# Designing a minibinder for a Streptomyces NPCBM/NEW2 domain-containing protein

The target is an NPCBM/NEW2 domain-containing protein from an unclassified Streptomyces.

Target sequence: MVTPSATAPASPTEAPPQTPAPTTRTTAPPKGETKSLIRDLHPIETDRYPYDVGPVTVAGKTYPATLTTTCSVATWQLDRKYSTLRTGLAVTETTRSGYTFVFTVEKDGNEVSTVTREAGDPVLPLTVDVRDAFRVTLRMDSCGEPNGKAAWIDPVVTG

Starting binder: QLNFTIEEALEFANTKYYPIIREYVKEKLGERFDRYLDRLPPDYRASQLFNFYLRYKKKVLKQ

This is the structural model for those sequences.
């Protein structure tokens, strides 16, 4: 078992490198631990086009970790391990004037948030309660001709 | 992968539920979204509204 040498306050147990095979992915993460839907978790199901991963620039600021699309639905397995989902919502500036993307979050197939954005809107921070969710779905399925893309900025879940 | 065909959406556009779902979505998503719907080609608009109808039909079936 390895105690990480982190800048967080010292573990009360204190000490050193260990081999931590005893914790499995089905074990709830430590409270407050954050997992990225891009880097740490991967979709178990996709519909329409897969999300593209990469940076976007909105209002002069570049966000390096985003899911972008013109039409995508993707689902992640959470296994009831997390309490919140946080993400930014944005559209790329090349998006047709007046074109509107609809971002929807579903918890176990049930809508829990739906929000619109268009070009020129500031990044909107979104927080969604995902307690007790086995799965979460990020849906953007307008499927029109935007000339730009919708973006979920740095989507993360926290236990 | 699609829940419906374009033909199904166009058939839905001829039903009495088409204006009902449009009003529901306008209340839910606002005037800006409703103007966006007006700018879509008819088949894209029908597909969007049928998609919303399938999501929300239990809330809009009062008739």
């Amino acid at each position: 078992m390895v105690t990480p040498s982190a800048t967080a306050p010292a573990s009360p147990t204190e000490a050193p490198p260990q081999t931590p095979a005893p914790t499995t992915r089905t074990t709830a993460p430590p409270k407050g631990e954050t997992k990225s839907l891009i880097r740490d978790l991967h979709p178990i199901e996709t519909d329409r086009y897969p999300y593209d991963v990469g940076p976007v620039t909105v209002a002069g600021k570049t966000y390096p970790a985003t899911l972008t699309t013109t039409c995508s639905v993707a689902t992640w397995q959470l296994d009831r391990k997390y309490s919140t989902l946080r993400t930014g919502l944005a559209v790329t500036e090349t998006t047709r004037s007046g074109y509107t993307f609809v971002f929807t979050v579903e918890k176990d197939g049930n809508e829990v948030s739906t929000v619109t954005r268009e070009a020129g809107d500031p990044v909107l921070p979104l927080t969604v309660d995902v307690r007790d969710a086995f799965r979460v779905t990020l849906r953007m399925d307008s499927c029109g001709e935007p000339n730009g893309k919708a973006a979920w900025i740095d989507p993360v879940v926290t236990g | 992968q699609l829940n419906f065909t374009i033909e199904e959406a166009l058939e839905f556009a001829n039903t009495k539920y088409y204006p009902i779902i449009r009003e529901y979505v306008k209340e839910k998503l606002g005037e800006r979204f409703d103007r966006y719907l007006d700018r879509l080609p008819p088949d894209y608009r029908a597909s969007q509204l049928f998609n919303f109808y399938l999501r929300y039909k239990k809330k809009v079936l009062k008739q």

All structures and binding changes here are computational predictions, not laboratory observations.

## Helices facing the target's strands and loops

How do three binder changes, Q to K at position 1, Y to R at 44 and Y to R at 56, affect the bound state?

It is predicted to be greatly destabilised relative to the starting design, our baseline. The binder's Y44 and Y56 normally rest against and hydrogen-bond to target E145 and E111, respectively, while its Q1 grazes target R48. Arginine might seem to suit those glutamates, but the variant has no reliable placement.

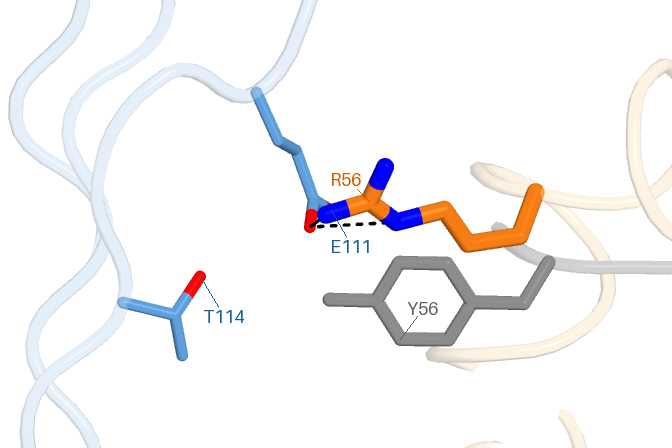
Y to R at position 56, with the old side chain gray, the new one orange and target E111 and T114 blue. Dashes in these pictures mark polar contacts in a single prediction; the text goes by what most predictions agree on, which may be fewer bonds.

Introduce R to G at position 32 and F to Y at 52: what happens to binding?

Predicted binding falls sharply, leaving the binder's position uncertain. Glycine cannot replace binder R32's salt bridges to target E118 and D121, and tyrosine adds a hydroxyl to a ring that meets the target's hydrophobic V102. Either could be costly.

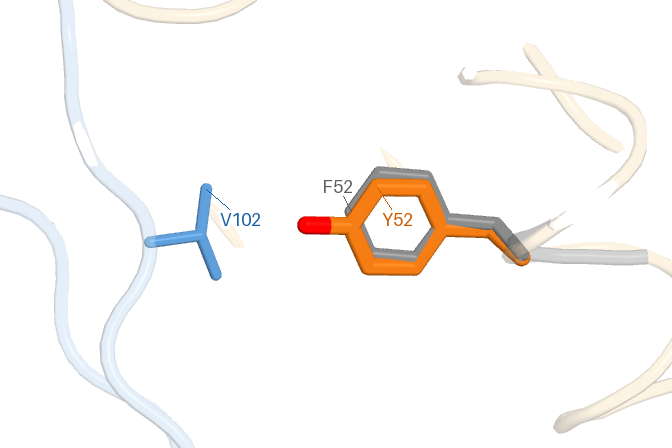
F to Y at position 52 near target V102, overlaid on the baseline pose.

Is the variant with R to N at position 32 and Y to N at 36 worse at binding than the baseline?

Yes, it is predicted to be worse. Both asparagines hydrogen-bond to target E118, apparently a poor exchange for the arginine's salt bridges and the tyrosine's packing against target G98, Y99 and T100.

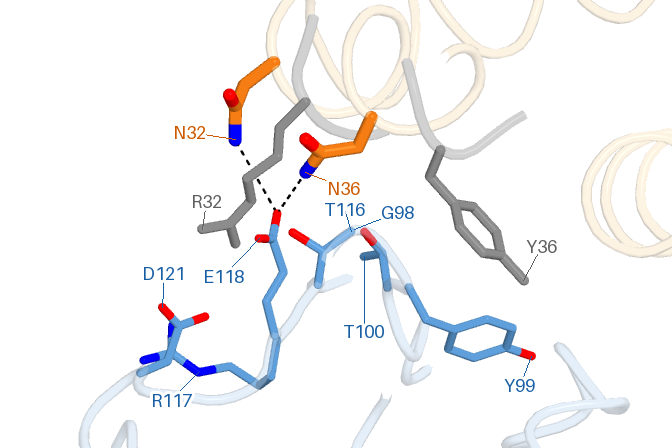
R to N at position 32 and Y to N at 36, with target G98, Y99, T100 and E118.

Do K to F at position 28 and R to A at 39 bring about stronger binding?

No, modelled binding weakens greatly, and no convincing complex emerges. The new side chains can supply neither binder K28's salt bridge to target E111 nor binder R39's hydrogen bond to the target's G98 backbone.

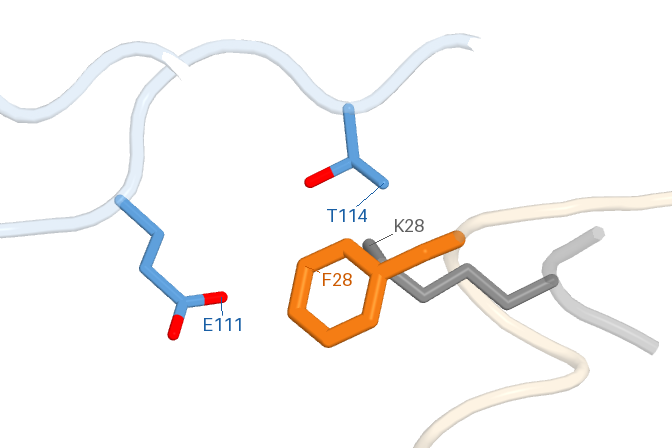
K to F at position 28, with target E111 and T114.

Do Q to N at position 1 and Y to S at 56 hurt binding?

Yes, predicted binding suffers. Binder position 1 remains marginal, while the small serine loses the tyrosine's hold on target E111. The binder shifts: its R35 gains a salt bridge to target E118, but its K28 and L29 lose contacts with the target's strands.

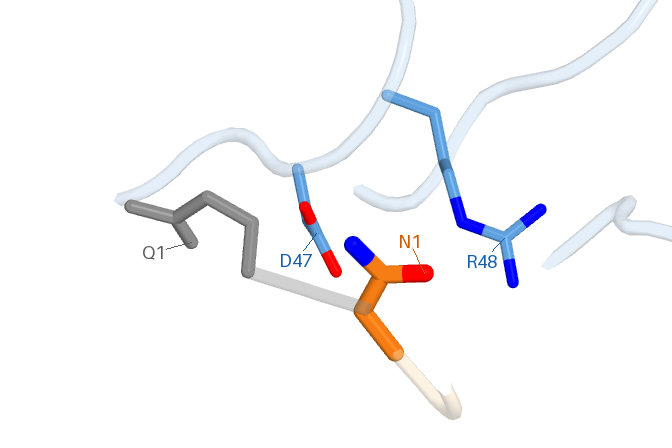
Q to N at position 1 near target D47 and R48, with the old binder overlaid on the new pose.

What is the impact on the bound state of R to V at position 39, Q to F at 48 and N to L at 51?

The modelled complex is strongly destabilised, with no dependable arrangement. The original residues hydrogen-bond to the target's G98 backbone, S142 backbone and D141, respectively. Hydrophobic replacements probably leave polar groups without partners.

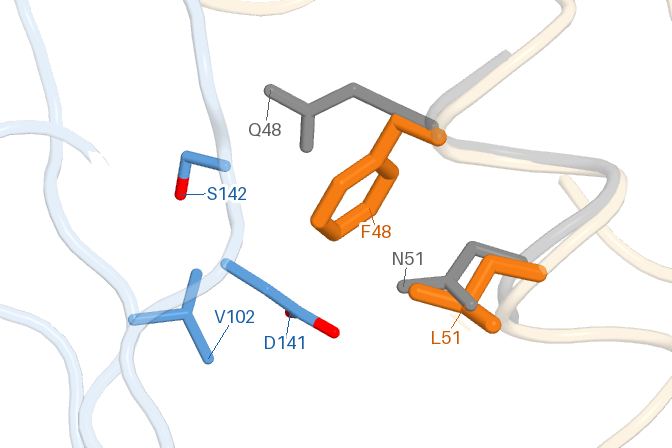
Q to F at position 48 and N to L at 51, overlaid on the baseline pose near target V102, D141 and S142.

What happens to binding with L to V at position 2, N to A at 51 and Y to E at 56?

It is predicted to drop steeply, and the binder cannot be placed reliably. Binder L2 has no lasting contact to lose here. However, alanine cannot keep asparagine's bond to target D141, and glutamate may repel the tyrosine's former partner, target E111.

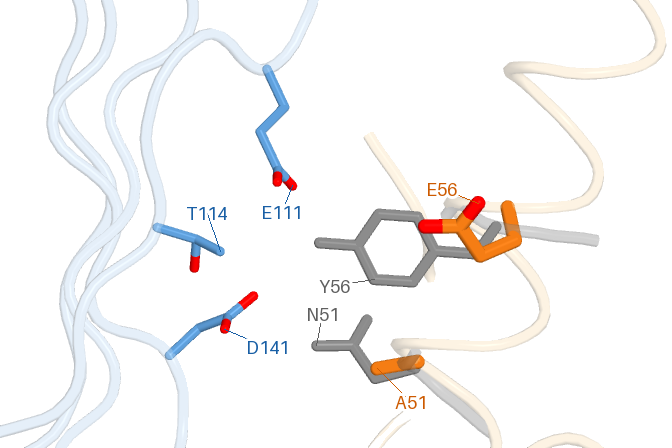
Y to E at position 56 and N to A at 51, overlaid on the baseline pose near target E111, T114 and D141.

Is the variant with Y to H at position 36 worse at binding?

No, it is predicted to be better, and it becomes the baseline. Histidine keeps the packing against target Y99 and T100, gives up target G98, and hydrogen-bonds to the target's T100 backbone. A compact ring that both packs and bonds seems to suit this loop. Binder R39 and L40 also engage target Y99, although binder Y44 loses its bond to target E145.

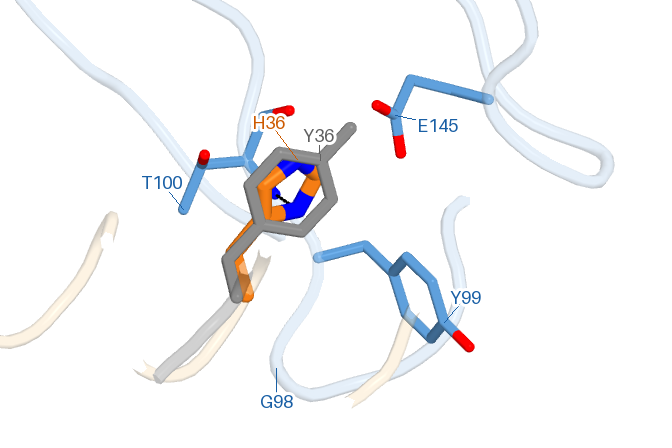
Y to H at position 36, with target G98, Y99, T100 and E145.

Do H to F at position 36 and Q to L at 48 strengthen binding?

No, computed binding weakens. Both replacements preserve packing but lose hydrogen bonds to the target's backbone: at T100 for the histidine, and at S142 and C143 for the glutamine. Binder R39 also leaves target Y99. Packing alone appears insufficient.

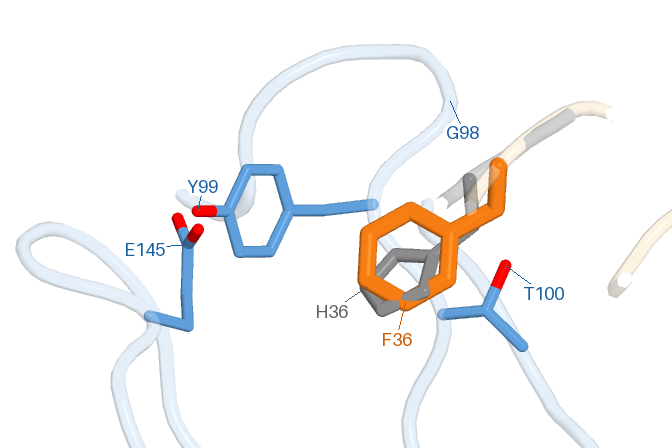
H to F at position 36, with target G98, Y99, T100 and E145.

Does N to H at position 51 hurt binding?

Yes, predicted binding suffers badly, with no trustworthy pose. Binder N51 hydrogen-bonds to both the backbone and side chain of target D141. The bulkier histidine, though polar, probably cannot match that geometry.

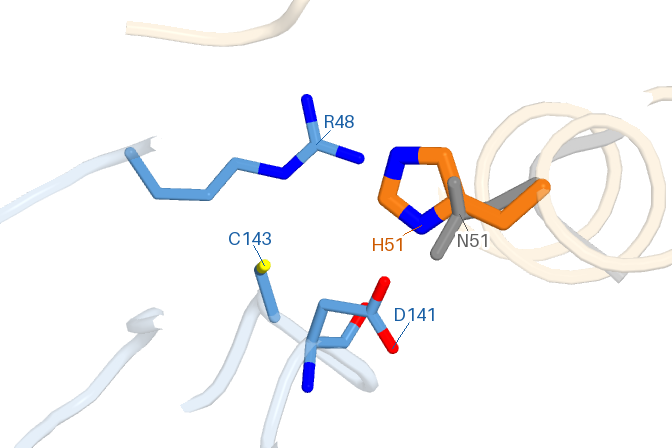
N to H at position 51, with target R48, D141 and C143.

## The binder's N-terminal loop and the interface rim

How would you characterise the effect of D to E at position 43 on the bound state?

It is predicted to be destabilised. Neither residue, in the binder's fourth helix, touches the target consistently. Binder Y44 loses its packing against target G144, but the contacts offer no clear explanation.

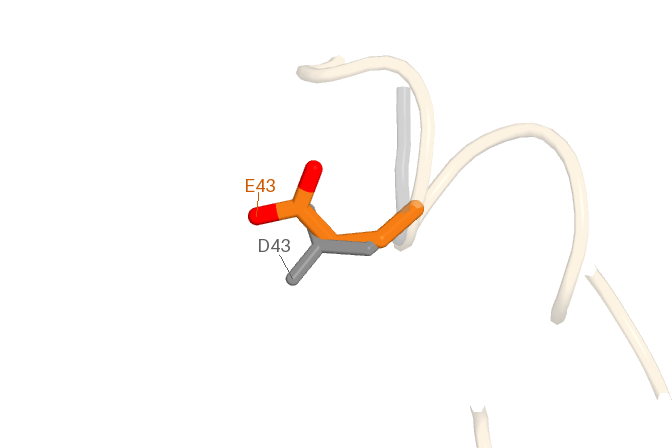
D to E at position 43, with no target residue close enough to draw.

Introduce L to Y at position 2 and P to K at 19: how does binding respond?

Predicted binding increases, and both changes join the baseline. Like the leucine in the preceding baseline, tyrosine lies against target C143, but it adds hydrogen bonds to the target's D141 and C143 backbone. Binder position 19 makes no steady contact either way, though removing proline may stabilise the second helix. Their contributions cannot be separated.

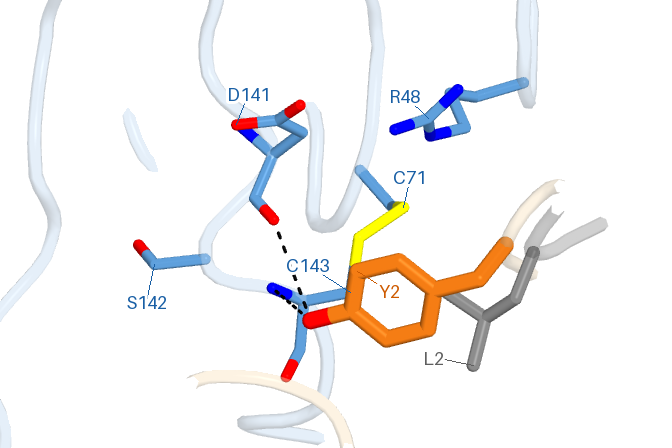
L to Y at position 2, with target R48, C71, D141, S142 and C143.

Does the variant with N to D at position 3, E to K at 23 and Y to D at 44 bind worse than the baseline?

No, it is expected to bind better, and all three changes carry forward. Where asparagine only brushes target D47 and R48, binder D3 forms a salt bridge to that arginine, perhaps outweighing repulsion from the aspartate. Binder position 23 stays off the interface, position 44 gives up target G144, and binder Q48 gains a hydrogen bond to target Y99 as binder R39 releases it. No change can be credited alone.

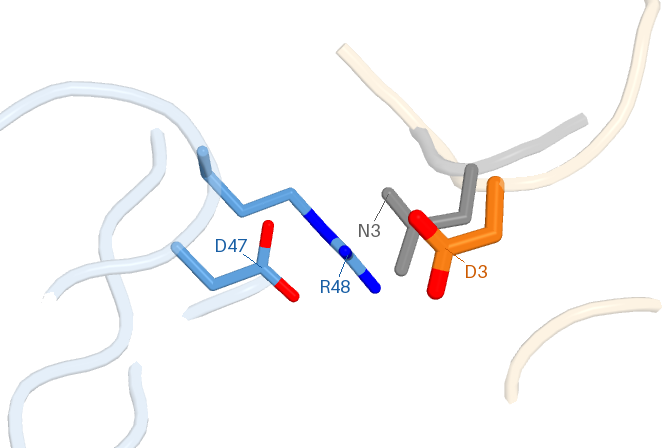
N to D at position 3, with target D47 and R48.

## Around the binder's third helix

Do F to L at position 33 and R to Q at 39 produce stronger binding?

No, modelled binding is far weaker. Glutamine retains the contact with target G98, but leucine scarcely reaches target T100 and V102, which phenylalanine covers. That loss plausibly contributes, as may the broken bond between binder Q48 and target Y99.

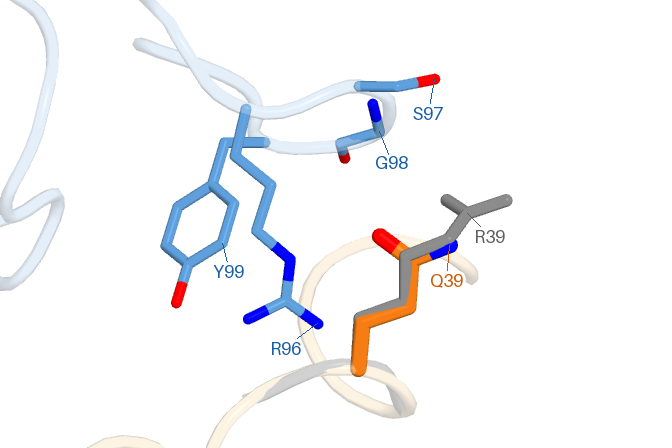
R to Q at position 39, with target R96, S97, G98 and Y99.

Does F to I at position 33 harm binding on its own?

Yes, predicted binding declines. Isoleucine still meets target T100 but loses target V102, as does binder F52. As with leucine, a smaller aliphatic side chain seems unable to fill the ring's place.

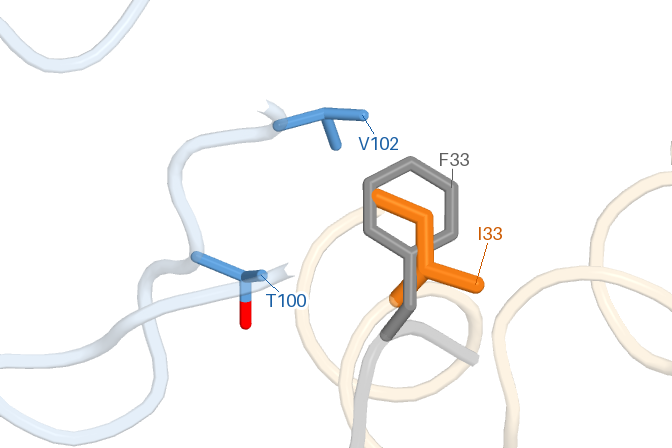
F to I at position 33, with target T100 and V102.

How do D to I at position 3, R to M at 32 and D to N at 44 affect the bound state?

It is predicted to be severely destabilised, and its geometry is unresolved. Neutral replacements cannot form binder D3's salt bridge to target R48 or binder R32's to target E118 and D121, a likely cost. Binder D44 has no stable contact to lose.

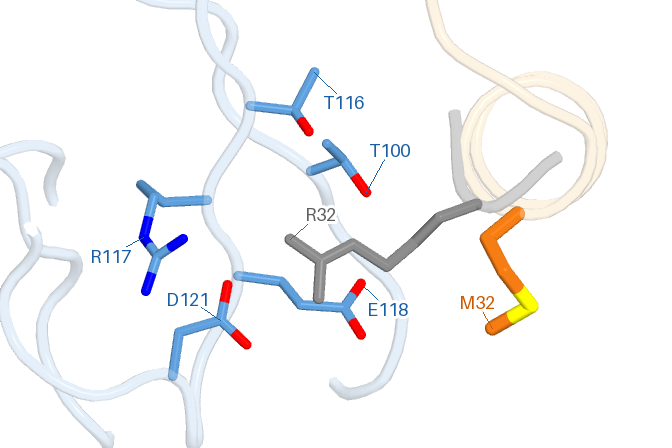
R to M at position 32, overlaid on the baseline pose near target R117, E118 and D121.

## The whole interface

The best design carries L to Y at position 2, N to D at 3, P to K at 19, E to K at 23, Y to H at 36 and Y to D at 44. It is predicted to bind far better than the start, through a confidently modelled interface.

Final binder: QYDFTIEEALEFANTKYYKIIRKYVKEKLGERFDRHLDRLPPDDRASQLFNFYLRYKKKVLKQ

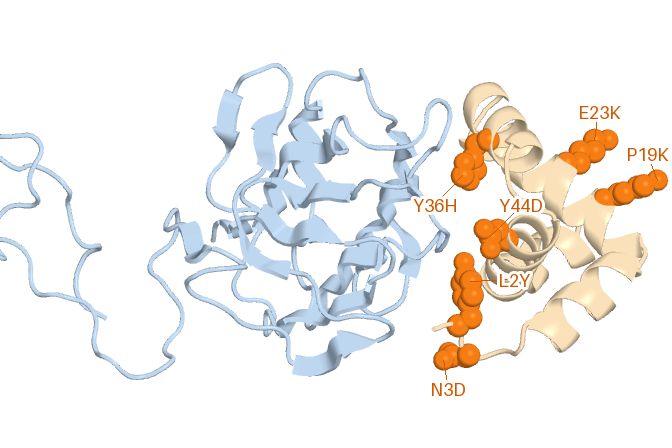
The final complex, with the target pale blue, the binder pale orange and side chains that differ from the start as orange spheres.

The predictions favor a binder whose hydrophobic L29, F33 and F52 cover target V102, surrounded by well-fitted hydrogen bonds. Binder H36 bonds to the target's T100 backbone, while binder Y2, Q48 and N51 engage the target loop from D141 to C143. Single changes support phenylalanine at 33, histidine at 36 and asparagine at 51; the other interface preferences are inferred from contacts and combined changes.

They also favor complementary partners for the target's charges: an acid at binder position 3 for target R48, arginine at 32 for target E118 and D121, lysine at 28 and tyrosine at 56 for target E111, and the never-varied arginine at 55 for target D141. They disfavor shrinking position 33, putting histidine at 51, neutralising salt bridges, and trading hydrogen-bonding side chains for purely hydrophobic ones.